Designing a minibinder against a Thioalkalivibrio YybH family protein

The target is a YybH family protein, or possibly one domain of it, from an unclassified Thioalkalivibrio.

Target sequence: MATFPSPQSAEAAFYEAFQAGDPQGMREVWHDSDECVCIHPGGERLQGTDVILESWDDILPGMRGVVVHRTQVTAIPGDDLVLHVLRENLYVHGERRGVMLATNGYRQVGDSWRMVLHHASPDPEPAPEWPTGGMH

The site spans helices, strands and loops. It offers hydrophobic side chains such as Phe18, Ile59, Met63, Leu90, Met100 and Trp130, acidic ones such as Glu44, Asp58 and Glu88, and the basic Arg97.

The starting binder has 82 residues: MTERERFLEARREVLEALEALRADVGSLEVARRFVAAYRRFQEVVRETPSPRNLEEGRKVFRRLGKNGILVPIAFYIVWEAQ

In silico complex, binder last:
């Protein structure tokens, strides 16, 4: 079982599993707790790790080929719970095809940080934050 | 065509379009099909509000919401192309 020494490393692992369509990687990032919450864009509130991971099993096959660039990351610090608020810029075949506003929560569980919250919603007004001339 | 038959046809179309979307994310043609089928299903559920159709419609919208960002991507693609 992987160990994530910081909230940033847990977040990187979450988005890596997301982009790779990797259900095993997704399971390793989530805390195993009935208090975990996930709200997919336009979706209902899912509570508990089993229900959440079942939803990711449904979603992840379609995510292969989607690249996520995170921008405007705001960290709200805490001792054993940290929140990140950010924009997910979604690219398919090199074109931006969506922007989500996300709140991600990470709890320290022993020596590892693990996800306990993912809440994402479509950005109603895509901001021109990403330079249109490059992808470096 | 009965109200029930209209409901079932619209449900089949949106679920088939969803599967096409899951197989080919980012395609304008697939996104247009999905958005049209989604909007049609919304209309049909409103037009055929039997208790059975409403309950089954709720299940379909719940299933669509469990597809994460795929549905928002389809709407975004269609919005940009207009």
């Amino acid at each position: 079982m992987a160990t994530f020494p910081s909230p940033q490393s847990a977040e990187a692992a979450f988005y890596e599993a997301f982009q790779a369509g990797d259900p095993q990687g997704m399971r390793e990032v989530w805390h195993d707790s009935d208090e975990c919450v996930c709200i997919h864009p336009g979706g209902e509130r899912l509570q508990g790790t089993d229900v959440i991971l079942e939803s990711w099993d449904d979603i992840l096959p379609g995510m292969r080929g989607v690249v996520v660039h995170r921008t405007q990351v705001t960290a709200i610090p805490g001792d054993d719970l940290v929140l990140h608020v950010l924009r997910e810029n979604l690219y398919v075949h090199g074109e931006r095809r969506g922007v989500m506003l996300a709140t991600n929560g990470y709890r320290q569980v022993g020596d590892s940080w693990r996800m306990v919250l993912h809440h994402a919603s479509p950005d109603p007004e895509p901001a021109p934050e990403w330079p249109t001339g490059g992808m470096h | 065509m009965t109200e029930r038959e209209r409901f079932l046809e619209a449900r089949r179309e949106v679920l088939e379009a969803l599967e096409a979307l899951r197989a080919d994310v980012g395609s304008l043609e697939v996104a247009r099909r999905f958005v049209a089928a989604y909007r049609r299903f919304q209309e049909v559920v409103r037009e055929t509000p039997s208790p059975r159709n409403l309950e089954e419609g709720r299940k379909v919208f719940r299933r669509l919401g469990k597809n994460g960002i795929l549905v928002p991507i389809a709407f975004y693609i269609v919005w940009e192309a207009q």

All structures and binding changes here come from prediction, and none was tested in the lab. Each candidate is made from the working design, the best so far, and compared with it. At the outset this is the starting binder, which the model cannot place confidently on the target.

1. Is the candidate with Asn67Gln and Gly68Ile, both in binder helix 3, predicted to bind more strongly? Result: No, it appears to bind more weakly. The edits lengthen an amide and put a branched side chain where there was none. Neither version has a reliable pose, so contacts cannot explain the loss, and both edits are dropped.

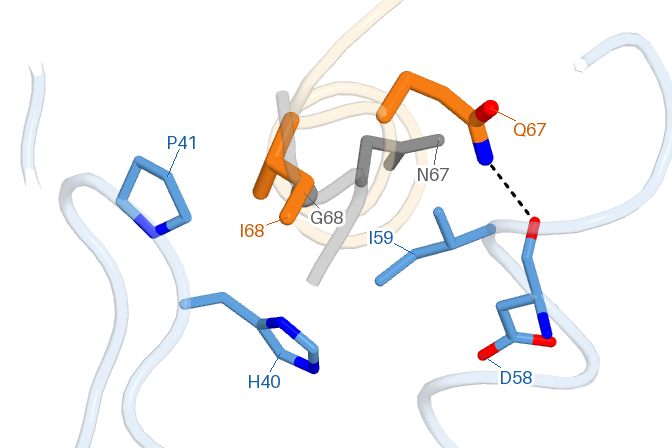
Asn67Gln and Gly68Ile with target His40, Pro41, Asp58 and Ile59; close-ups show old side chains in gray, new ones in orange and target residues in blue. Only one of the repeated predictions is pictured each time, with dashes for its possible hydrogen bonds; the text goes by what most predictions agree on, which may be fewer bonds.

2. Would you expect Ile73Leu, in helix 3, to help the binder engage the target? Result: No, predicted engagement seems unaffected. Leu73 rests against target Val66, Leu90 and Arg97, a largely hydrophobic setting, whereas Ile73 has no dependable placement to compare. The two are similar in size and chemistry, which may explain the tie. Ile73 stays.

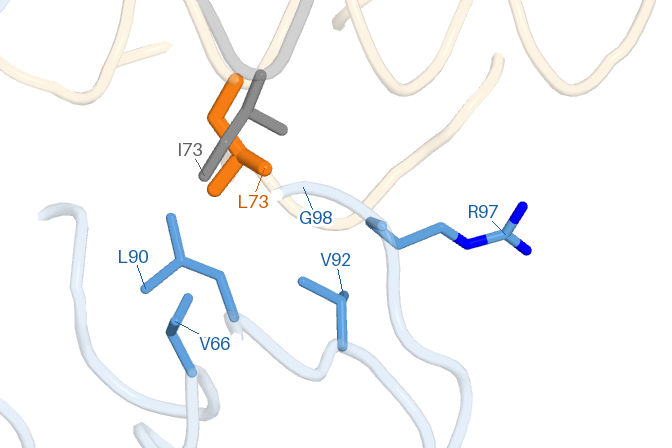
Ile73Leu with target Val66, Leu90, Val92, Arg97 and Gly98.

3. How does the candidate with Gly65Lys and Leu70Ala, both in helix 3, fare against the working design? Result: It is predicted to fare worse. One edit adds a long, charged side chain and the other removes hydrophobic bulk. The pose remains uncertain and their effects cannot be separated. Neither is kept.

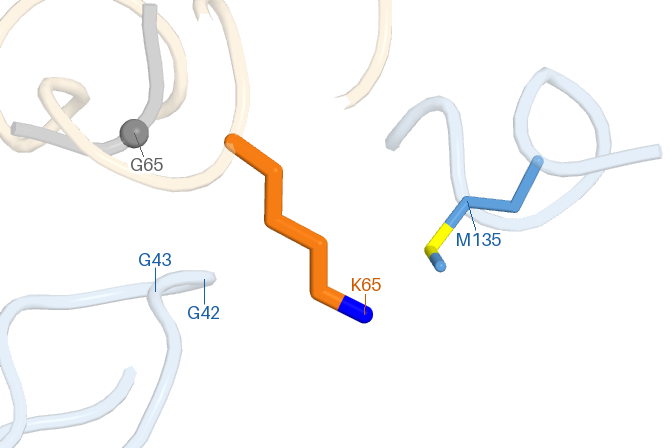
Gly65Lys with target Gly42, Gly43 and Met135.

4. Is predicted binding lower or higher after Tyr76Asn in helix 3? Result: Neither; it is essentially the same. Trading an aromatic ring for a small amide leaves the binder without a settled pose, so little can be learned about this position's partners. Tyr76 stays.

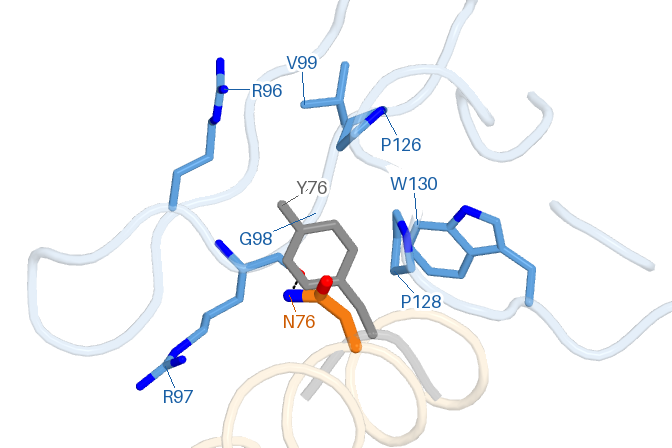
Tyr76Asn with target Arg96, Arg97, Gly98, Val99, Pro126, Pro128 and Trp130.

5. Is binding preserved with Pro49Ser, in a binder loop, and Tyr76Gly, in helix 3? Result: No, predicted binding is reduced. There are no trustworthy contacts to consult. Losing proline can loosen a loop and glycine can destabilize a helix, so either edit might be responsible. Both are discarded.

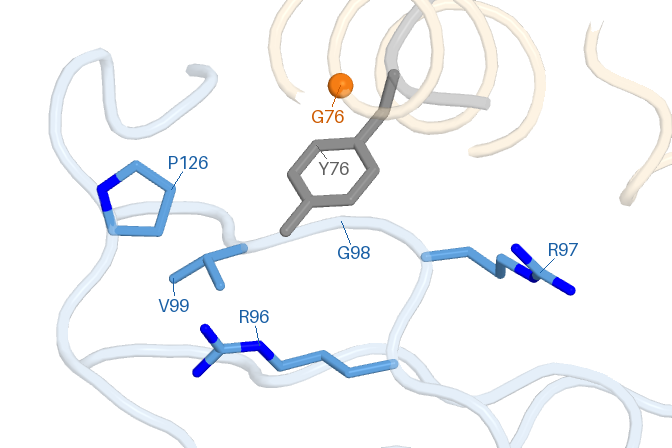
Tyr76Gly with target Arg96, Arg97, Gly98, Val99 and Pro126.

6. Does the binder bind better with Ile77Ala in helix 3? Result: No, it is predicted to bind about the same. Trimming the side chain to a methyl group has no evident cost, though the binder's position is unresolved in both forms. Ile77 stays.

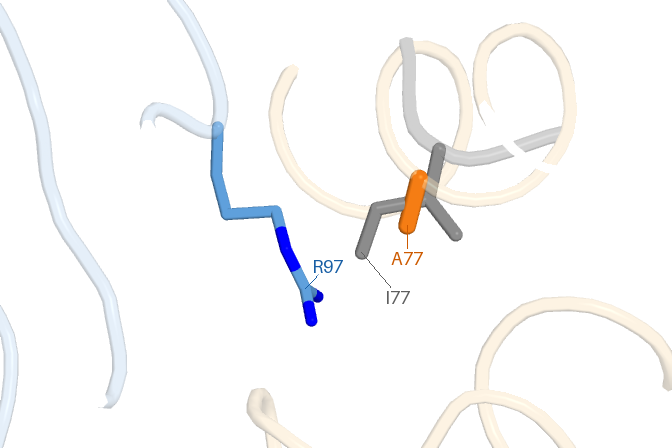
Ile77Ala with target Arg97.

7. Is the candidate with Arg62His, in helix 3, predicted to bind more strongly? Result: No, it appears comparable. His62 forms a hydrogen bond to target Glu44, a natural partner for a donor, while the arginine version cannot be placed reliably. The bond brings no clear advantage, and Arg62 stays.

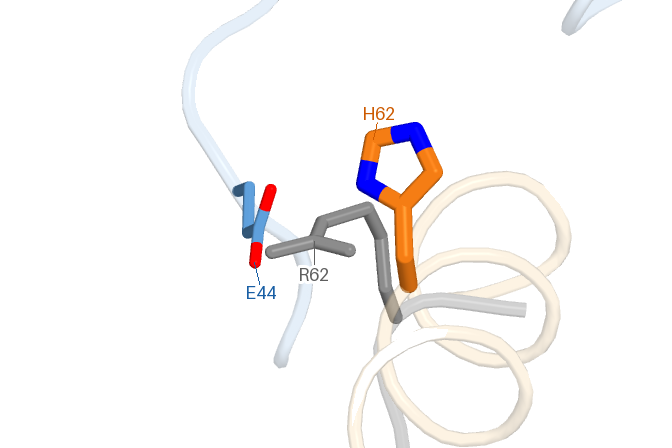
Arg62His with target Glu44.

8. Would you expect Ile69Trp, in helix 3, to help engagement? Result: No, it seems unaffected in the prediction. Tryptophan offers much more surface than isoleucine, but the binder still finds no convincing pose in which to use it. The edit is not kept.

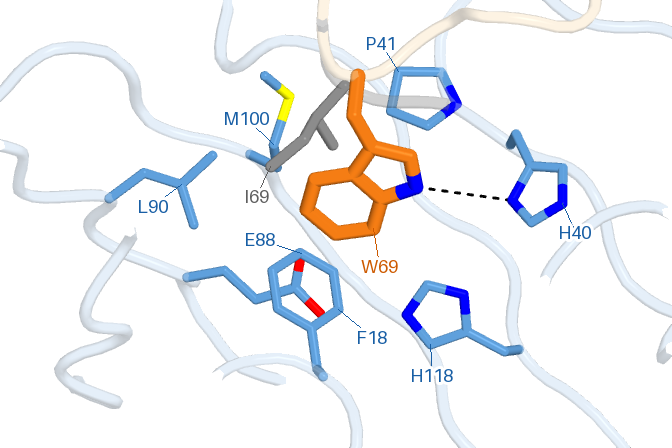
Ile69Trp with target Phe18, His40, Pro41, Glu88, Leu90, Met100 and His118.

9. How does Ile77Trp, in helix 3, fare? Result: It fares worse in the model. Since alanine is tolerated here, the large ring may be hard to accommodate, but no reliable pose exists to confirm that. Ile77 stays.

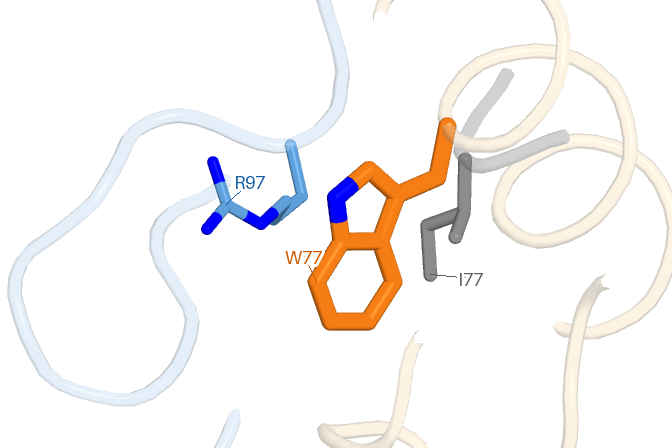
Ile77Trp with target Arg97.

10. Is predicted binding lower or higher after Arg22Leu, in helix 1, and Gly26Glu, in a binder loop? Result: Lower. Together they remove a positive charge, add a negative one and replace a flexible glycine. With the pose uncertain before and after, the cause is unresolved. Both are dropped.

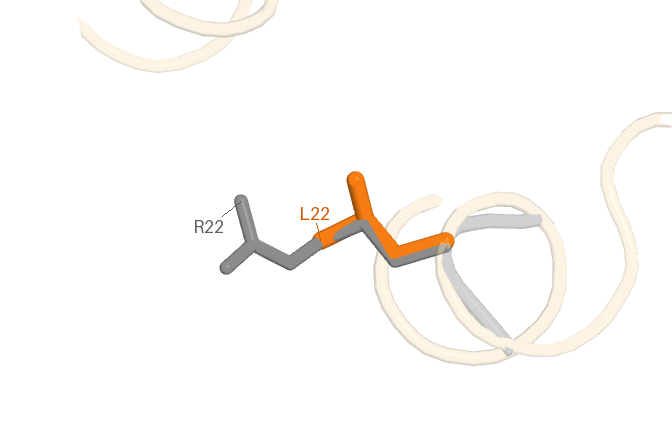
Arg22Leu, with the old binder laid onto the new pose and no target residue close enough to draw.

11. Is binding preserved with Ile69Phe in helix 3? Result: Yes, it is predicted to be essentially preserved. Like tryptophan, phenylalanine leaves the pose in doubt, suggesting that aromatic bulk here is not enough to anchor this working design. The edit is not adopted.

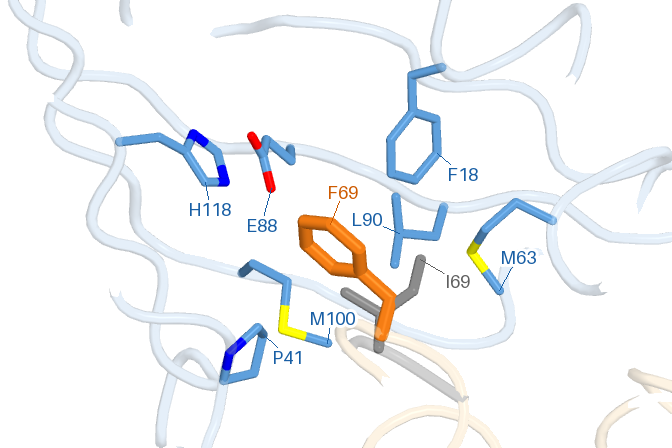
Ile69Phe with target Phe18, Pro41, Met63, Glu88, Leu90, Met100 and His118.

12. Does the binder bind better with Arg62Lys in helix 3? Result: No, the prediction is about the same. Lys62 lies against target Glu44 and forms a salt bridge with it. The edit conserves the positive charge, so it may offer nothing that arginine lacks. The starting binder remains the working design.

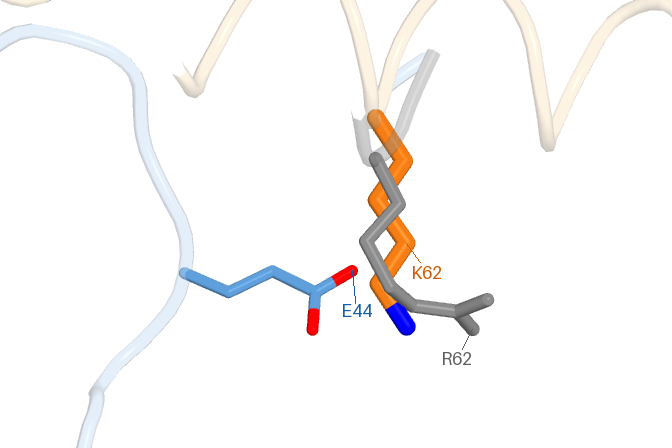
Arg62Lys with target Glu44.

13. Is the candidate with Pro72Trp, in helix 3, predicted to bind more strongly? Result: Yes, it appears to bind more strongly. The proline version has no settled pose, whereas Trp72 packs against target Met100, Pro122 and Trp130. Its broad ring suits these nonpolar surfaces and plausibly helps hold the binder in place. Removing proline may also steady the helix by restoring a backbone hydrogen bond donor. This becomes the working design.

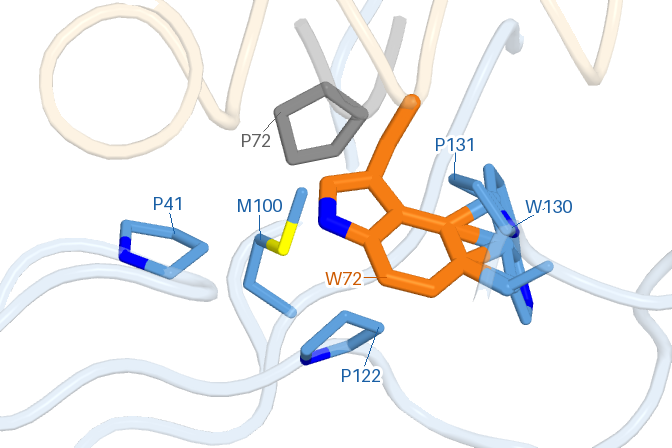
Pro72Trp with target Pro41, Met100, Pro122, Trp130 and Pro131.

14. Would you expect Arg22Asn, in helix 1, to help engagement? Result: No, it is predicted to hinder it. Arg22 donates a hydrogen bond to the backbone of target Asp58, while the shorter, neutral Asn22 only grazes Gly62. Binder Phe61 also loses its contact with target Gly134. Position 22 probably needs reach, and perhaps positive charge, so the edit is dropped.

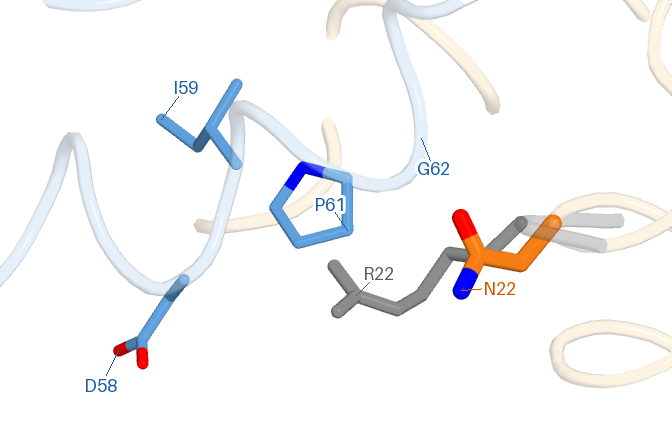
Arg22Asn with target Asp58, Ile59, Pro61 and Gly62.

15. How does Arg62Tyr, in helix 3, fare? Result: It fares about equally in the prediction. Arg62 packs against target Glu44 and forms a salt bridge with it; Tyr62 rests on Leu46 instead. Elsewhere, binder Arg22 gains packing on target Asp58, and binder Lys66 on target Ser55. These contacts may offset the lost bridge, or position 62 may simply matter little, as histidine and lysine also suggest. Arg62 stays.

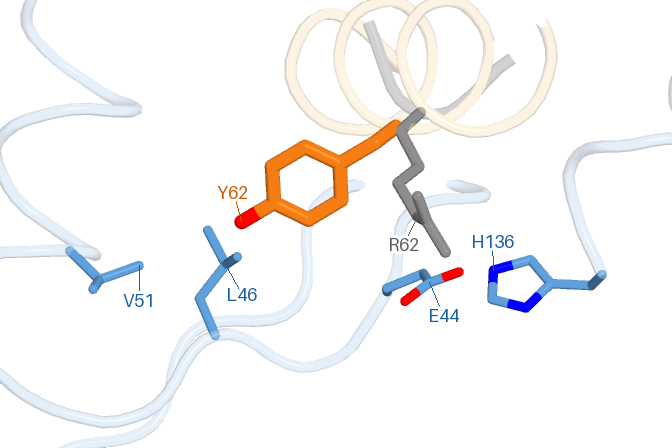
Arg62Tyr with target Glu44, Leu46, Val51 and His136.

16. Is predicted binding lower or higher after Ile69Tyr in helix 3? Result: Much higher. Ile69 touches target Phe18, Pro41 and Met63. Tyr69 keeps these, extends to Ile59, Glu88, Leu90 and Met100, and forms hydrogen bonds to Glu88 and His118. Binder Leu70 also gains contact with target Ile59, and binder Trp72 with target Pro41, while binder Gln42 loses a hydrogen bond to the backbone of target Thr132. Tyrosine seems to suit a hydrophobic pocket that holds polar partners for its hydroxyl. Phenylalanine and tryptophan lack that hydroxyl and brought no gain, but they were tried without Trp72, so the comparison does not isolate it. Tyr69 joins the working design.

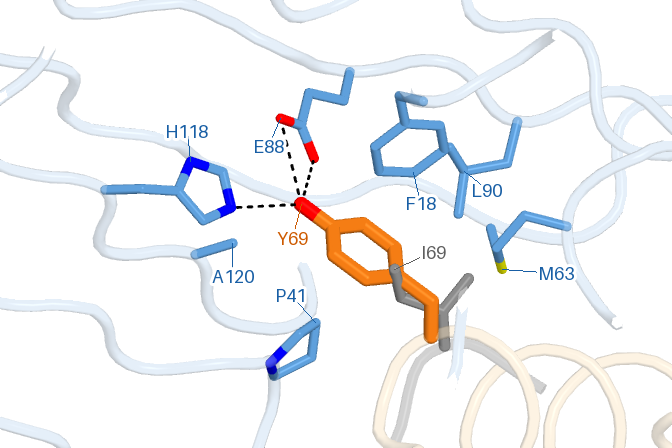
Ile69Tyr with target Phe18, Pro41, Met63, Glu88, Leu90, His118 and Ala120.

17. Is binding preserved with Arg22Lys, in helix 1, and Gln42Arg, in helix 2? Result: It is predicted to be preserved and improved. In the working design, Arg22 has both a backbone hydrogen bond and a salt bridge with target Asp58. Lys22 retains both and adds packing on Gly62, consistent with a preference for a long, basic side chain. Binder Gln42 only brushes target Thr132, and Arg42 has similarly faint contact with Gly133 and Gly134. Binder Lys66 gains contact with target Leu46. Neither edit can be credited alone, and both are carried forward.

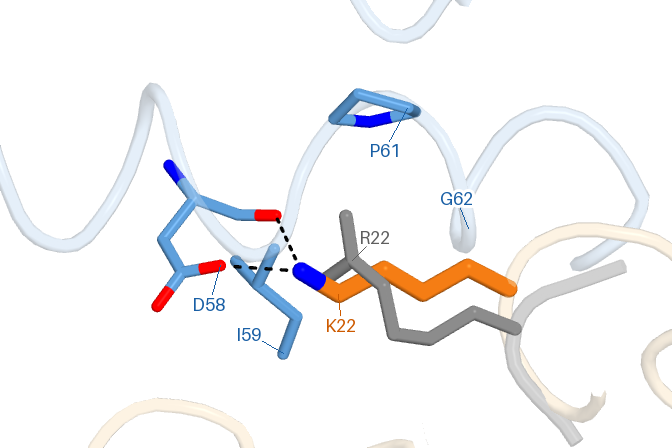
Arg22Lys with target Asp58, Ile59, Pro61 and Gly62.

18. Does the binder bind better with Tyr76Thr in helix 3? Result: No, predicted binding is about the same. Tyr76 lies against target Arg97, Gly98 and Trp130. Thr76 keeps only Arg97 but adds a hydrogen bond to its backbone, and binder Ile73 gains contacts with target Val92 and Arg97. These may compensate for the lost ring, which asparagine also replaced without evident cost. Tyr76 stays.

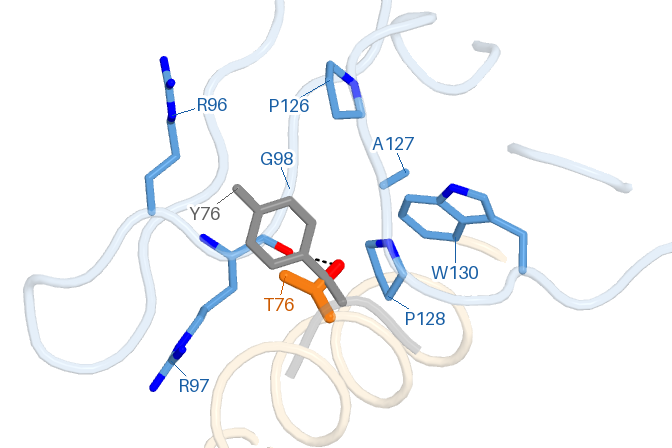
Tyr76Thr with target Arg96, Arg97, Gly98, Pro126, Ala127, Pro128 and Trp130.

The best design overall is candidate 17, carrying Arg22Lys, Gln42Arg, Ile69Tyr and Pro72Trp. It is predicted to bind far better than the starting binder, and its interface is modelled with confidence.

Final sequence: MTERERFLEARREVLEALEALKADVGSLEVARRFVAAYRRFREVVRETPSPRNLEEGRKVFRRLGKNGYLVWIAFYIVWEAQ

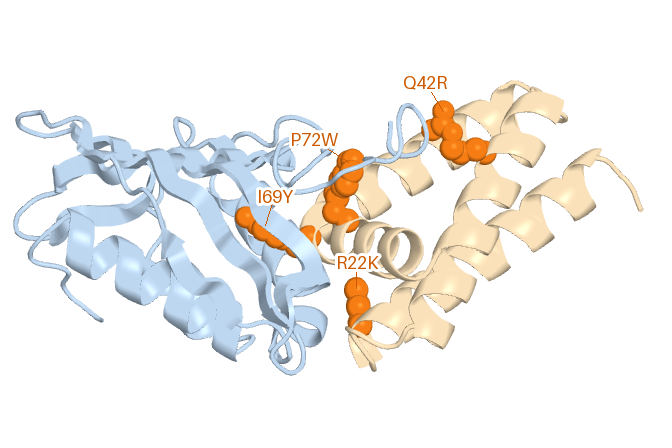
The whole final complex, with the target in pale blue, the binder in pale orange and side chains that differ from the start as orange spheres.

What does this target want from a binder? Above all, the predictions favor two aromatic anchors on helix 3. Tyrosine at 69 fills the hydrophobic pocket and bonds to target Glu88 and His118. Tryptophan at 72 covers target Pro41, Met100, Pro122, Trp130 and Pro131, and forms a hydrogen bond to the Pro41 backbone. Nonpolar binder residues extend this core: Leu70 against target Ile59 and Met63, Ile73 against Val66 and Leu90, and Val71 and Phe75 against Met135.

Around the core, the predictions favor complementary charges and hydrogen bonds. A long, basic residue at binder position 22 engages target Asp58, as do binder Arg63 and Asn67, while binder Glu80 pairs with target Arg97. Binder Glu19 sits near the like-charged Asp58, a possible liability that remains untested. Position 62 tolerates varied side chains, and 76 accepts small polar ones.

The predictions argue against proline at 72, a short neutral residue at 22 and tryptophan at 77, although the last was judged without a reliable pose. The paired edits at 67 and 68, 65 and 70, 49 and 76, and 22 and 26 are also disfavored, with the same uncertainty and no way to single out either partner.